Mutations in a nanobody designed against a helix-turn-helix regulator

The target is a helix-turn-helix transcriptional regulator from Comamonadaceae, possibly a single domain of it.

Target sequence: MERTFSTSEEPTPEERAASSFRMLEAACREAGHFITGDGRVTDEAVAGLLGIAKDTLANWRAEGKGPRHYRIGIKGGRVTYRLDDLARWIESTRDDGPC

Starting nanobody, numbered sequentially rather than by an antibody scheme: QVQLVESGGGLVQAGGSLRLSCAASRSILRLFNMGWYRQAPGKQRELVADINVEGDTNYADSVKGRFTIARDNAKNTAYLQMNSLKPEDTAVYYCNAENVFLHFIHLWGQGTQVTVSS

Here is the predicted structure of the unmutated complex.
Amino acid sequence: MERTFSTSEEPTPEERAASSFRMLEAACREAGHFITGDGRVTDEAVAGLLGIAKDTLANWRAEGKGPRHYRIGIKGGRVTYRLDDLARWIESTRDDGPC
Amino acid sequence: QVQLVESGGGLVQAGGSLRLSCAASRSILRLFNMGWYRQAPGKQRELVADINVEGDTNYADSVKGRFTIARDNAKNTAYLQMNSLKPEDTAVYYCNAENVFLHFIHLWGQGTQVTVSS
């Protein structure tokens, strides 16, 4: 059974996203994922943080859903995600569940 | 991809104890709420205990005072200490991990058998 988060005060969407960002950053550090200078991580890191397969994340990209992503390098090289975009996407999706 | 592996099940006499372990294949437990479920033959799967990332615990009434759930994020492991076991505790025990961000994302282990003989 799922657990609900409890608070005596209702945080703003921005405060929730900032909290999620800090949790994501801490988890990346603990897992040894490299974070670029502009706050990006690999799709492998994102898949691990969410507990999903990389292919699931790739399917979300192909379907035009999931967190905002960026491609770097010639010919659309590697896919990266900004942790702040990931945190905002999580907040917009958390209670709705794309199921 | 993260995998959950249960261990510690087996055959035990009524009144005995067992400790179940659930090990994750990666250092990720800080992002998952952990739970133990059980399913006896012919019955629905039921929640036994859960523990969130902050360490708050919840127990089924049938196991309160006898079972203790714990987590060790450094070892990527959650535990279920089962004391004063009864024949009605006989079941397959499953570990579950729920992502704290996206609650529809769950990971399940394959289960471990616990058999309590009278």

All structures and changes in binding described here come from computation, and none has been measured.

The first step is F104→W in the binder's CDR3, where phenylalanine lies against the target's G97 and P98. The modelled interaction is essentially unchanged. Tryptophan covers the same residues, so its larger ring seems to add little, and the starting design stands.

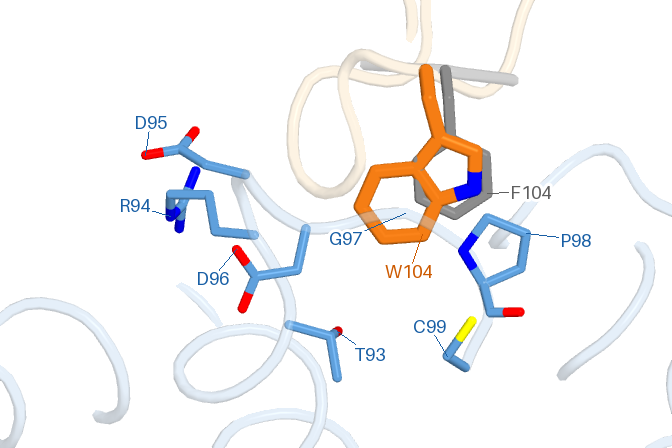
F104→W beside target residues T93 to C99, with the old side chain gray, the new one orange and the target's residues blue. Only one of the repeated predictions is pictured each time, with dashes for its possible hydrogen bonds; the text counts only contacts that most of the models share.

F101→L replaces a CDR3 ring that sits among the target's S20, M23, L24 and I90. The mutation is predicted to be harmless but no help, and is not kept. Leucine reaches the same largely hydrophobic patch, and new backbone hydrogen bonds from binder positions 101 and 103 to target R94 may offset its smaller size.

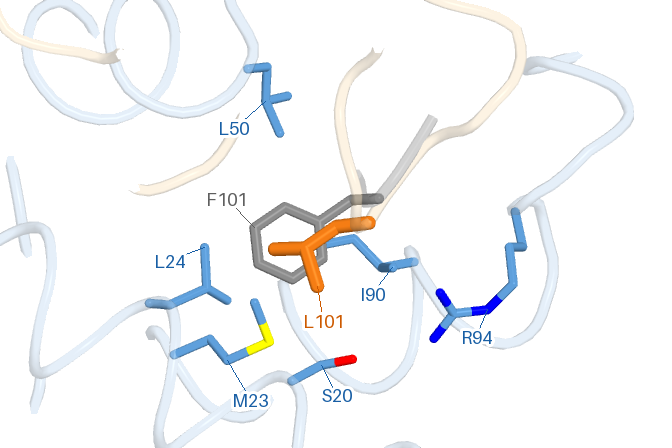
F101→L with target S20, M23, L24, L50, I90 and R94.

The next step, N99→M, alters a CDR3 asparagine that hydrogen-bonds to the backbone of target L49 and L50 and rests against L50. The modelled interaction gets weaker. No reliable pose emerges, plausibly because methionine lacks the amide that makes those bonds. N99 stays.

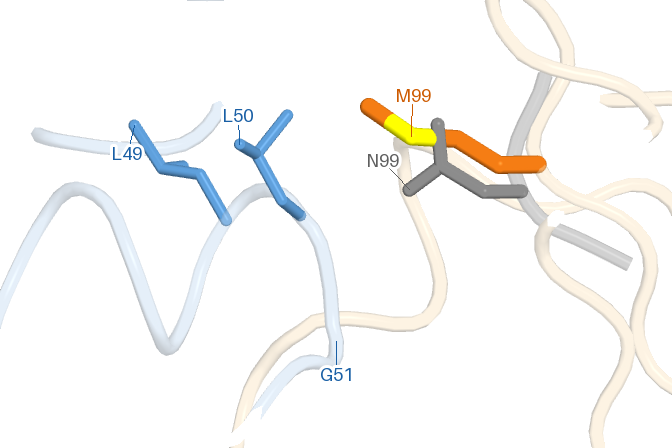
N99→M with target L49, L50 and G51.

In CDR1, R30→E reverses the charge of a binder residue that forms a salt bridge with the target's E30. Predicted binding stays about level, and arginine is retained. The glutamate sits near a like charge, but CDR3 gains backbone hydrogen bonds to target R94, which may compensate.

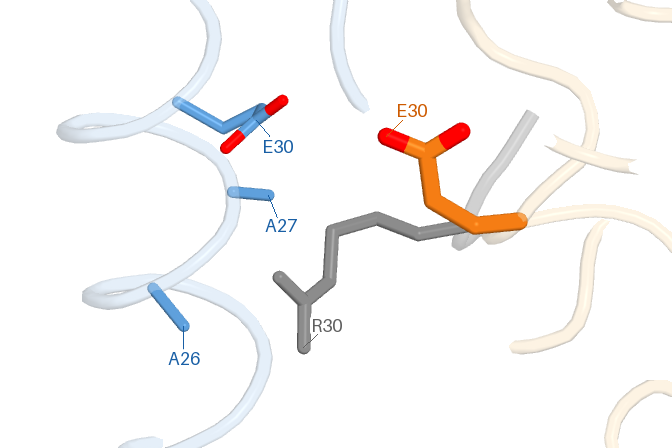
Binder R30→E with target A26, A27 and E30.

H103→L changes a CDR3 residue that only grazes the target's R94. No real change in affinity is expected, and the mutation is dropped. Leucine finds no lasting partner. Elsewhere, binder I28 gains contact with target A31 and a backbone hydrogen bond to G48, while binder I105 leaves target L50.

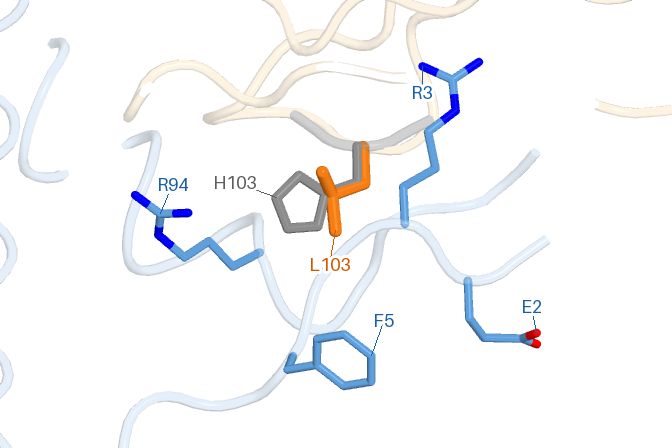
H103→L with target E2, R3, F5 and R94.

N58→G removes a CDR2 side chain that has no consistent contact with the target. The predicted effect is neutral. Glycine makes no steady contact either, suggesting that this position lies outside the interface. The starting sequence remains the best design so far.

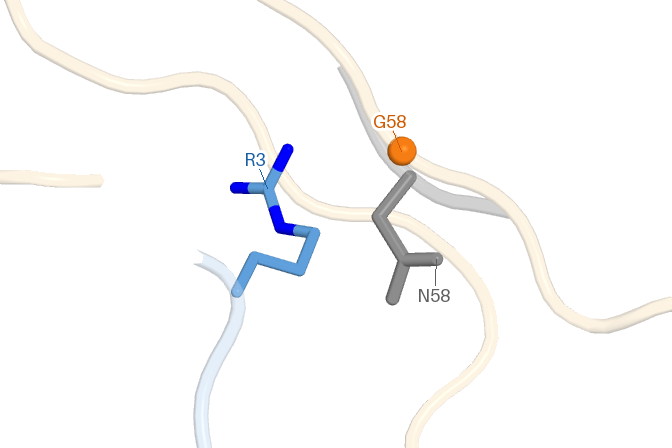
N58→G with target R3.

H103→P returns to the histidine at the edge of target R94. This mutation is predicted to improve binding and is carried forward. Proline has no steady target contact, and binder I28 and I105 shift just as they did with leucine, so those shifts alone do not explain the gain. Proline restricts the backbone and may hold CDR3 in a favorable shape.

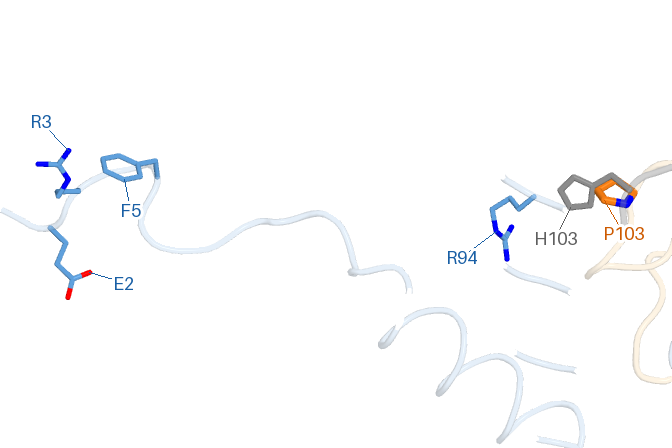
H103→P with target E2, R3, F5 and R94.

On the P103 design, F104→Y adds a hydroxyl to the ring that now touches only the target's P98. The modelled interaction is no stronger or weaker, so phenylalanine stays. Tyrosine reaches both G97 and P98, and this loop of the target appears to accept different aromatic rings.

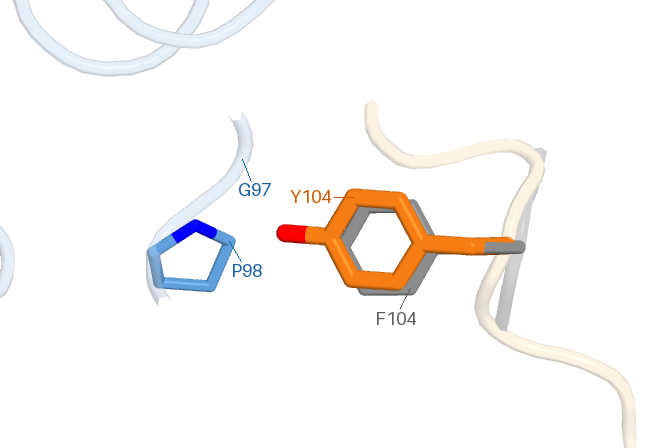
F104→Y with target G97 and P98.

R30→E is tried again, now alongside P103, removing the binder's salt bridge to target E30. It is expected to reduce affinity sharply and is rejected. The complex has no dependable pose. Repulsion between the glutamates is a plausible cause, although the contacts do not establish why the starting design tolerates the same mutation.

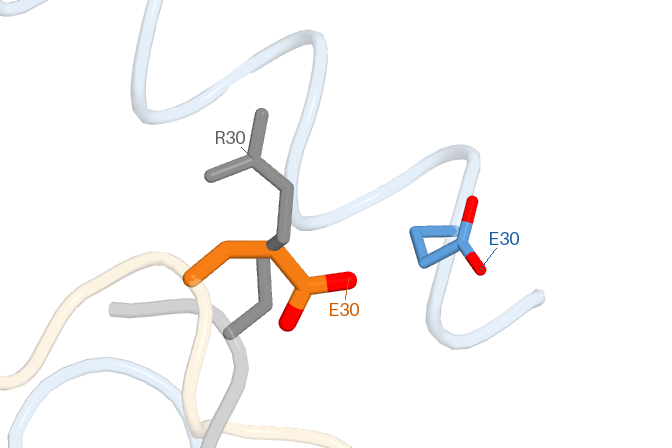
Binder R30→E with target E30.

N99→V puts a branched hydrophobic residue in place of the asparagine bonded to the backbone of target L49 and L50. The predicted effect is strongly negative, and N99 is kept. As with methionine, the binder settles into no clear pose. Neither side chain can replace the amide's hydrogen bonds, which suggests that those bonds anchor CDR3.

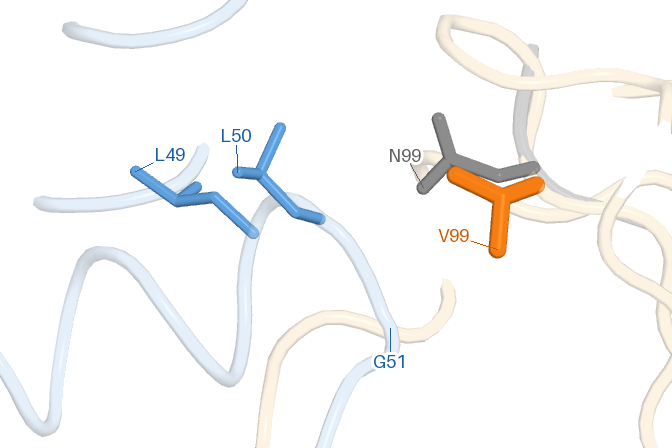
N99→V with target L49, L50 and G51.

The following step combines R30→S and F104→W, changing the arginine paired with target E30 and the ring on target P98. The modelled interaction gets stronger, and both mutations enter the best design so far. Serine hydrogen-bonds to target E30, tryptophan spans G97 and P98, and binder I28 gains contact with target A27. A salt bridge is apparently not required here. Neither mutation can take the credit, since F104→W alone was neutral in the starting design and R30→S is not tested separately.

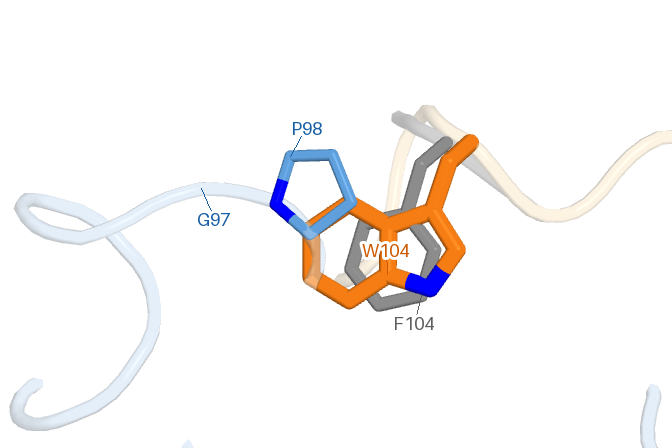
F104→W with target G97 and P98.

F101→Y and L102→F together enlarge neighboring CDR3 residues, the first lying among target S20, M23, L24 and I90 and the second against L50 and W89. The pair is predicted to be very harmful and is discarded. The pose shifts: F102 takes over the patch that F101 occupied, Y101 moves to target M23, A26 and A27, and binder I28 loses its hold on target A27, A31 and G48. The added hydroxyl or the extra bulk may not fit the original arrangement, but the two effects cannot be separated.

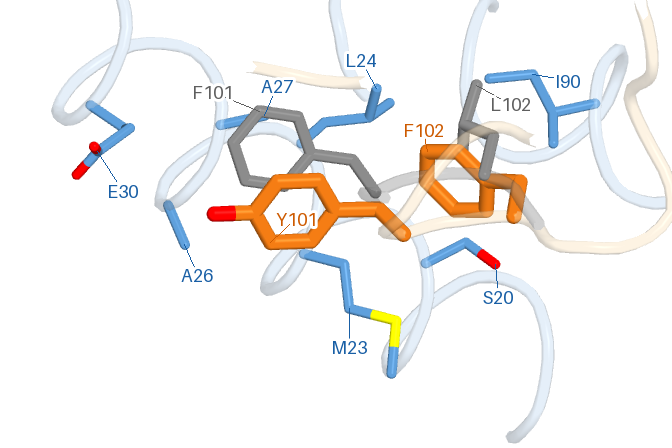
F101→Y and L102→F, with the old binder laid onto the new pose, near target S20, M23, L24, A26, A27, E30 and I90.

S27→E and L102→R introduce charges at a CDR1 serine that brushes target G48 and G51 and at the CDR3 leucine on target L50 and W89. Together they are predicted to impair binding, and neither is kept. Glutamate stays as marginal as serine, while arginine keeps L50 but loses W89. Binder N99 also loses its hydrogen bond to target L50. A charge on this hydrophobic surface is a likely problem, though the step does not isolate it.

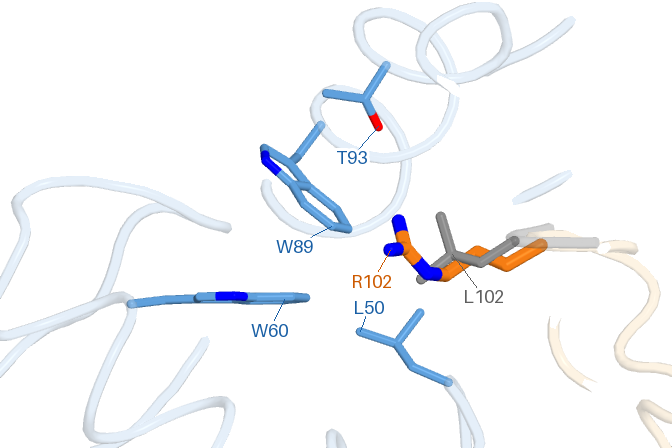
L102→R with target L50, W60, W89 and T93.

V53→I lengthens a CDR2 residue that makes no sustained contact with the target. It is expected to enhance affinity and is adopted. Isoleucine just reaches the target's M23. That may extend the hydrophobic interface, but so light a contact explains little of the gain.

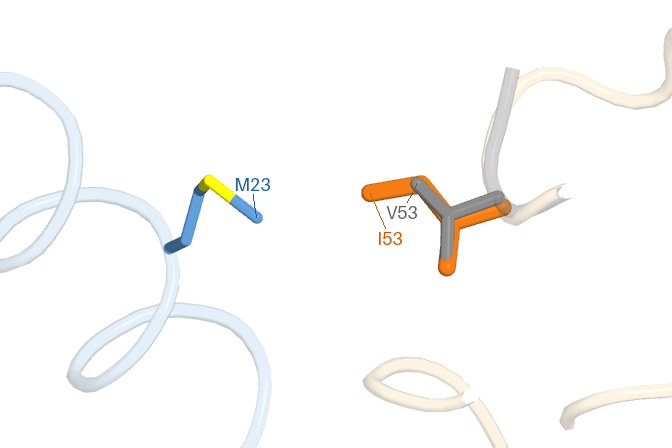
V53→I with target M23.

In CDR1, I28→P replaces a residue that lies against target A27, A31, G48 and L49 and shares a backbone hydrogen bond with G48. The mutation is predicted to be helpful and joins the best design so far. Proline keeps A27 and L49 but has no backbone NH to donate. Binder S27 now bonds to the backbone of target G48 instead, and binder L107 meets target G51. A stiffer loop that still engages G48 may outweigh the lost contacts.

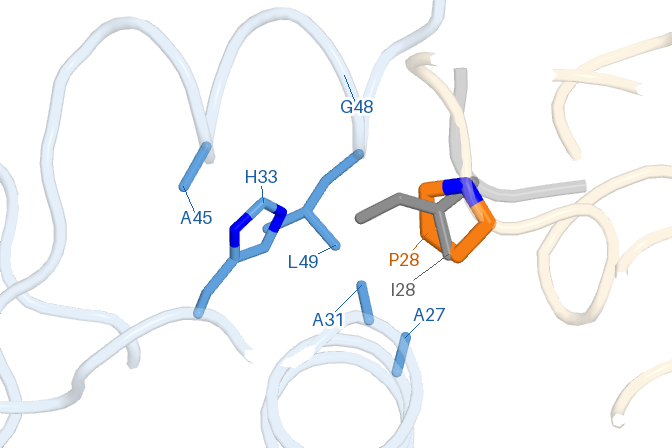
I28→P with target A27, A31, H33, A45, G48 and L49.

F101→W places a larger ring at the site formed by target S20, M23, L24 and I90. Computed binding is about the same, so phenylalanine stays. Tryptophan keeps these contacts, hydrogen-bonds to S20 and reaches R94. However, binder N99 loses its bond to target L49, and both N99 and binder L102 lose packing against target L50, so gains and losses may cancel.

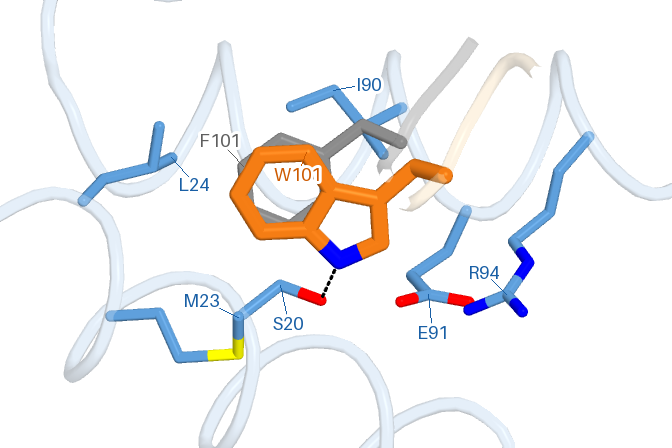
F101→W with target S20, M23, L24, I90, E91 and R94.

F101→L is repeated on the current design, again removing the ring from target S20, M23, L24 and I90. This time the modelled interaction gets weaker, and the mutation is rejected. Leucine holds the patch and CDR3 gains hydrogen bonds to target R94, but binder N99 and L102 no longer pack against target L50. L102 does not suffer that loss in the earlier, neutral step, which may account for the difference.

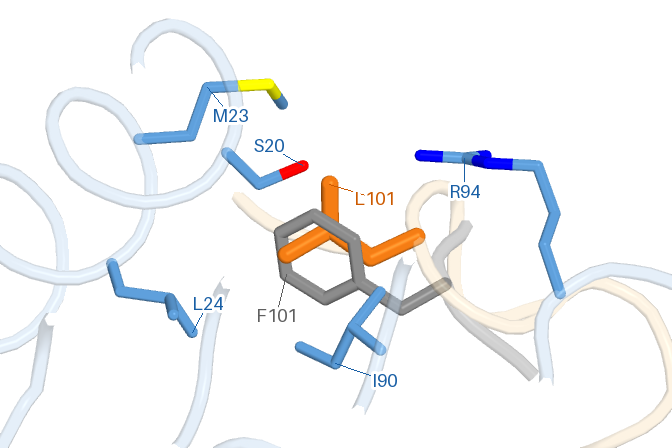
F101→L with target S20, M23, L24, I90 and R94.

The best design overall carries I28→P, R30→S, V53→I, H103→P and F104→W. It is predicted to bind far better than the starting nanobody, with a confidently modelled interface.

Final sequence: QVQLVESGGGLVQAGGSLRLSCAASRSPLSLFNMGWYRQAPGKQRELVADINIEGDTNYADSVKGRFTIARDNAKNTAYLQMNSLKPEDTAVYYCNAENVFLPWIHLWGQGTQVTVSS

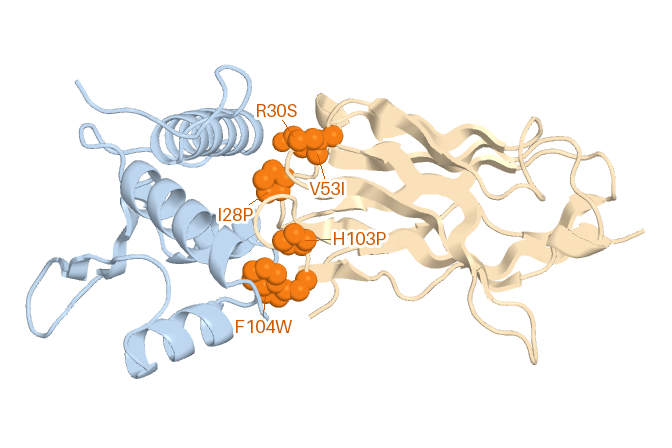
The final complex, with the target pale blue, the binder pale orange and the side chains that differ from the start as orange spheres.

For this target, the predictions favor a hydrophobic CDR3 with a polar anchor. Binder position 99 needs asparagine's hydrogen bonds to the backbone of target L49 and L50. Position 101 suits phenylalanine or tryptophan against target S20, M23, L24 and I90, and position 102 suits leucine against L50 and W89. An aromatic ring at 104 covers target P98, while binder I105 and L107 lie by the loop at G51.

In CDR1, binder L31 covers target M23, A27 and L49, and R26 forms a salt bridge with target E44. Position 30 does well with a hydrogen-bond donor facing target E30. The predictions also favor proline at binder positions 28 and 103, probably for loop shape, and isoleucine at 53. They argue against hydrophobic replacements at 99, the Y101 and F102 pair, and the E27 and R102 pair. Glutamate at 30 and leucine at 101 are also best avoided, since both appear harmless in the starting design but are predicted to impair binding once other mutations are in place.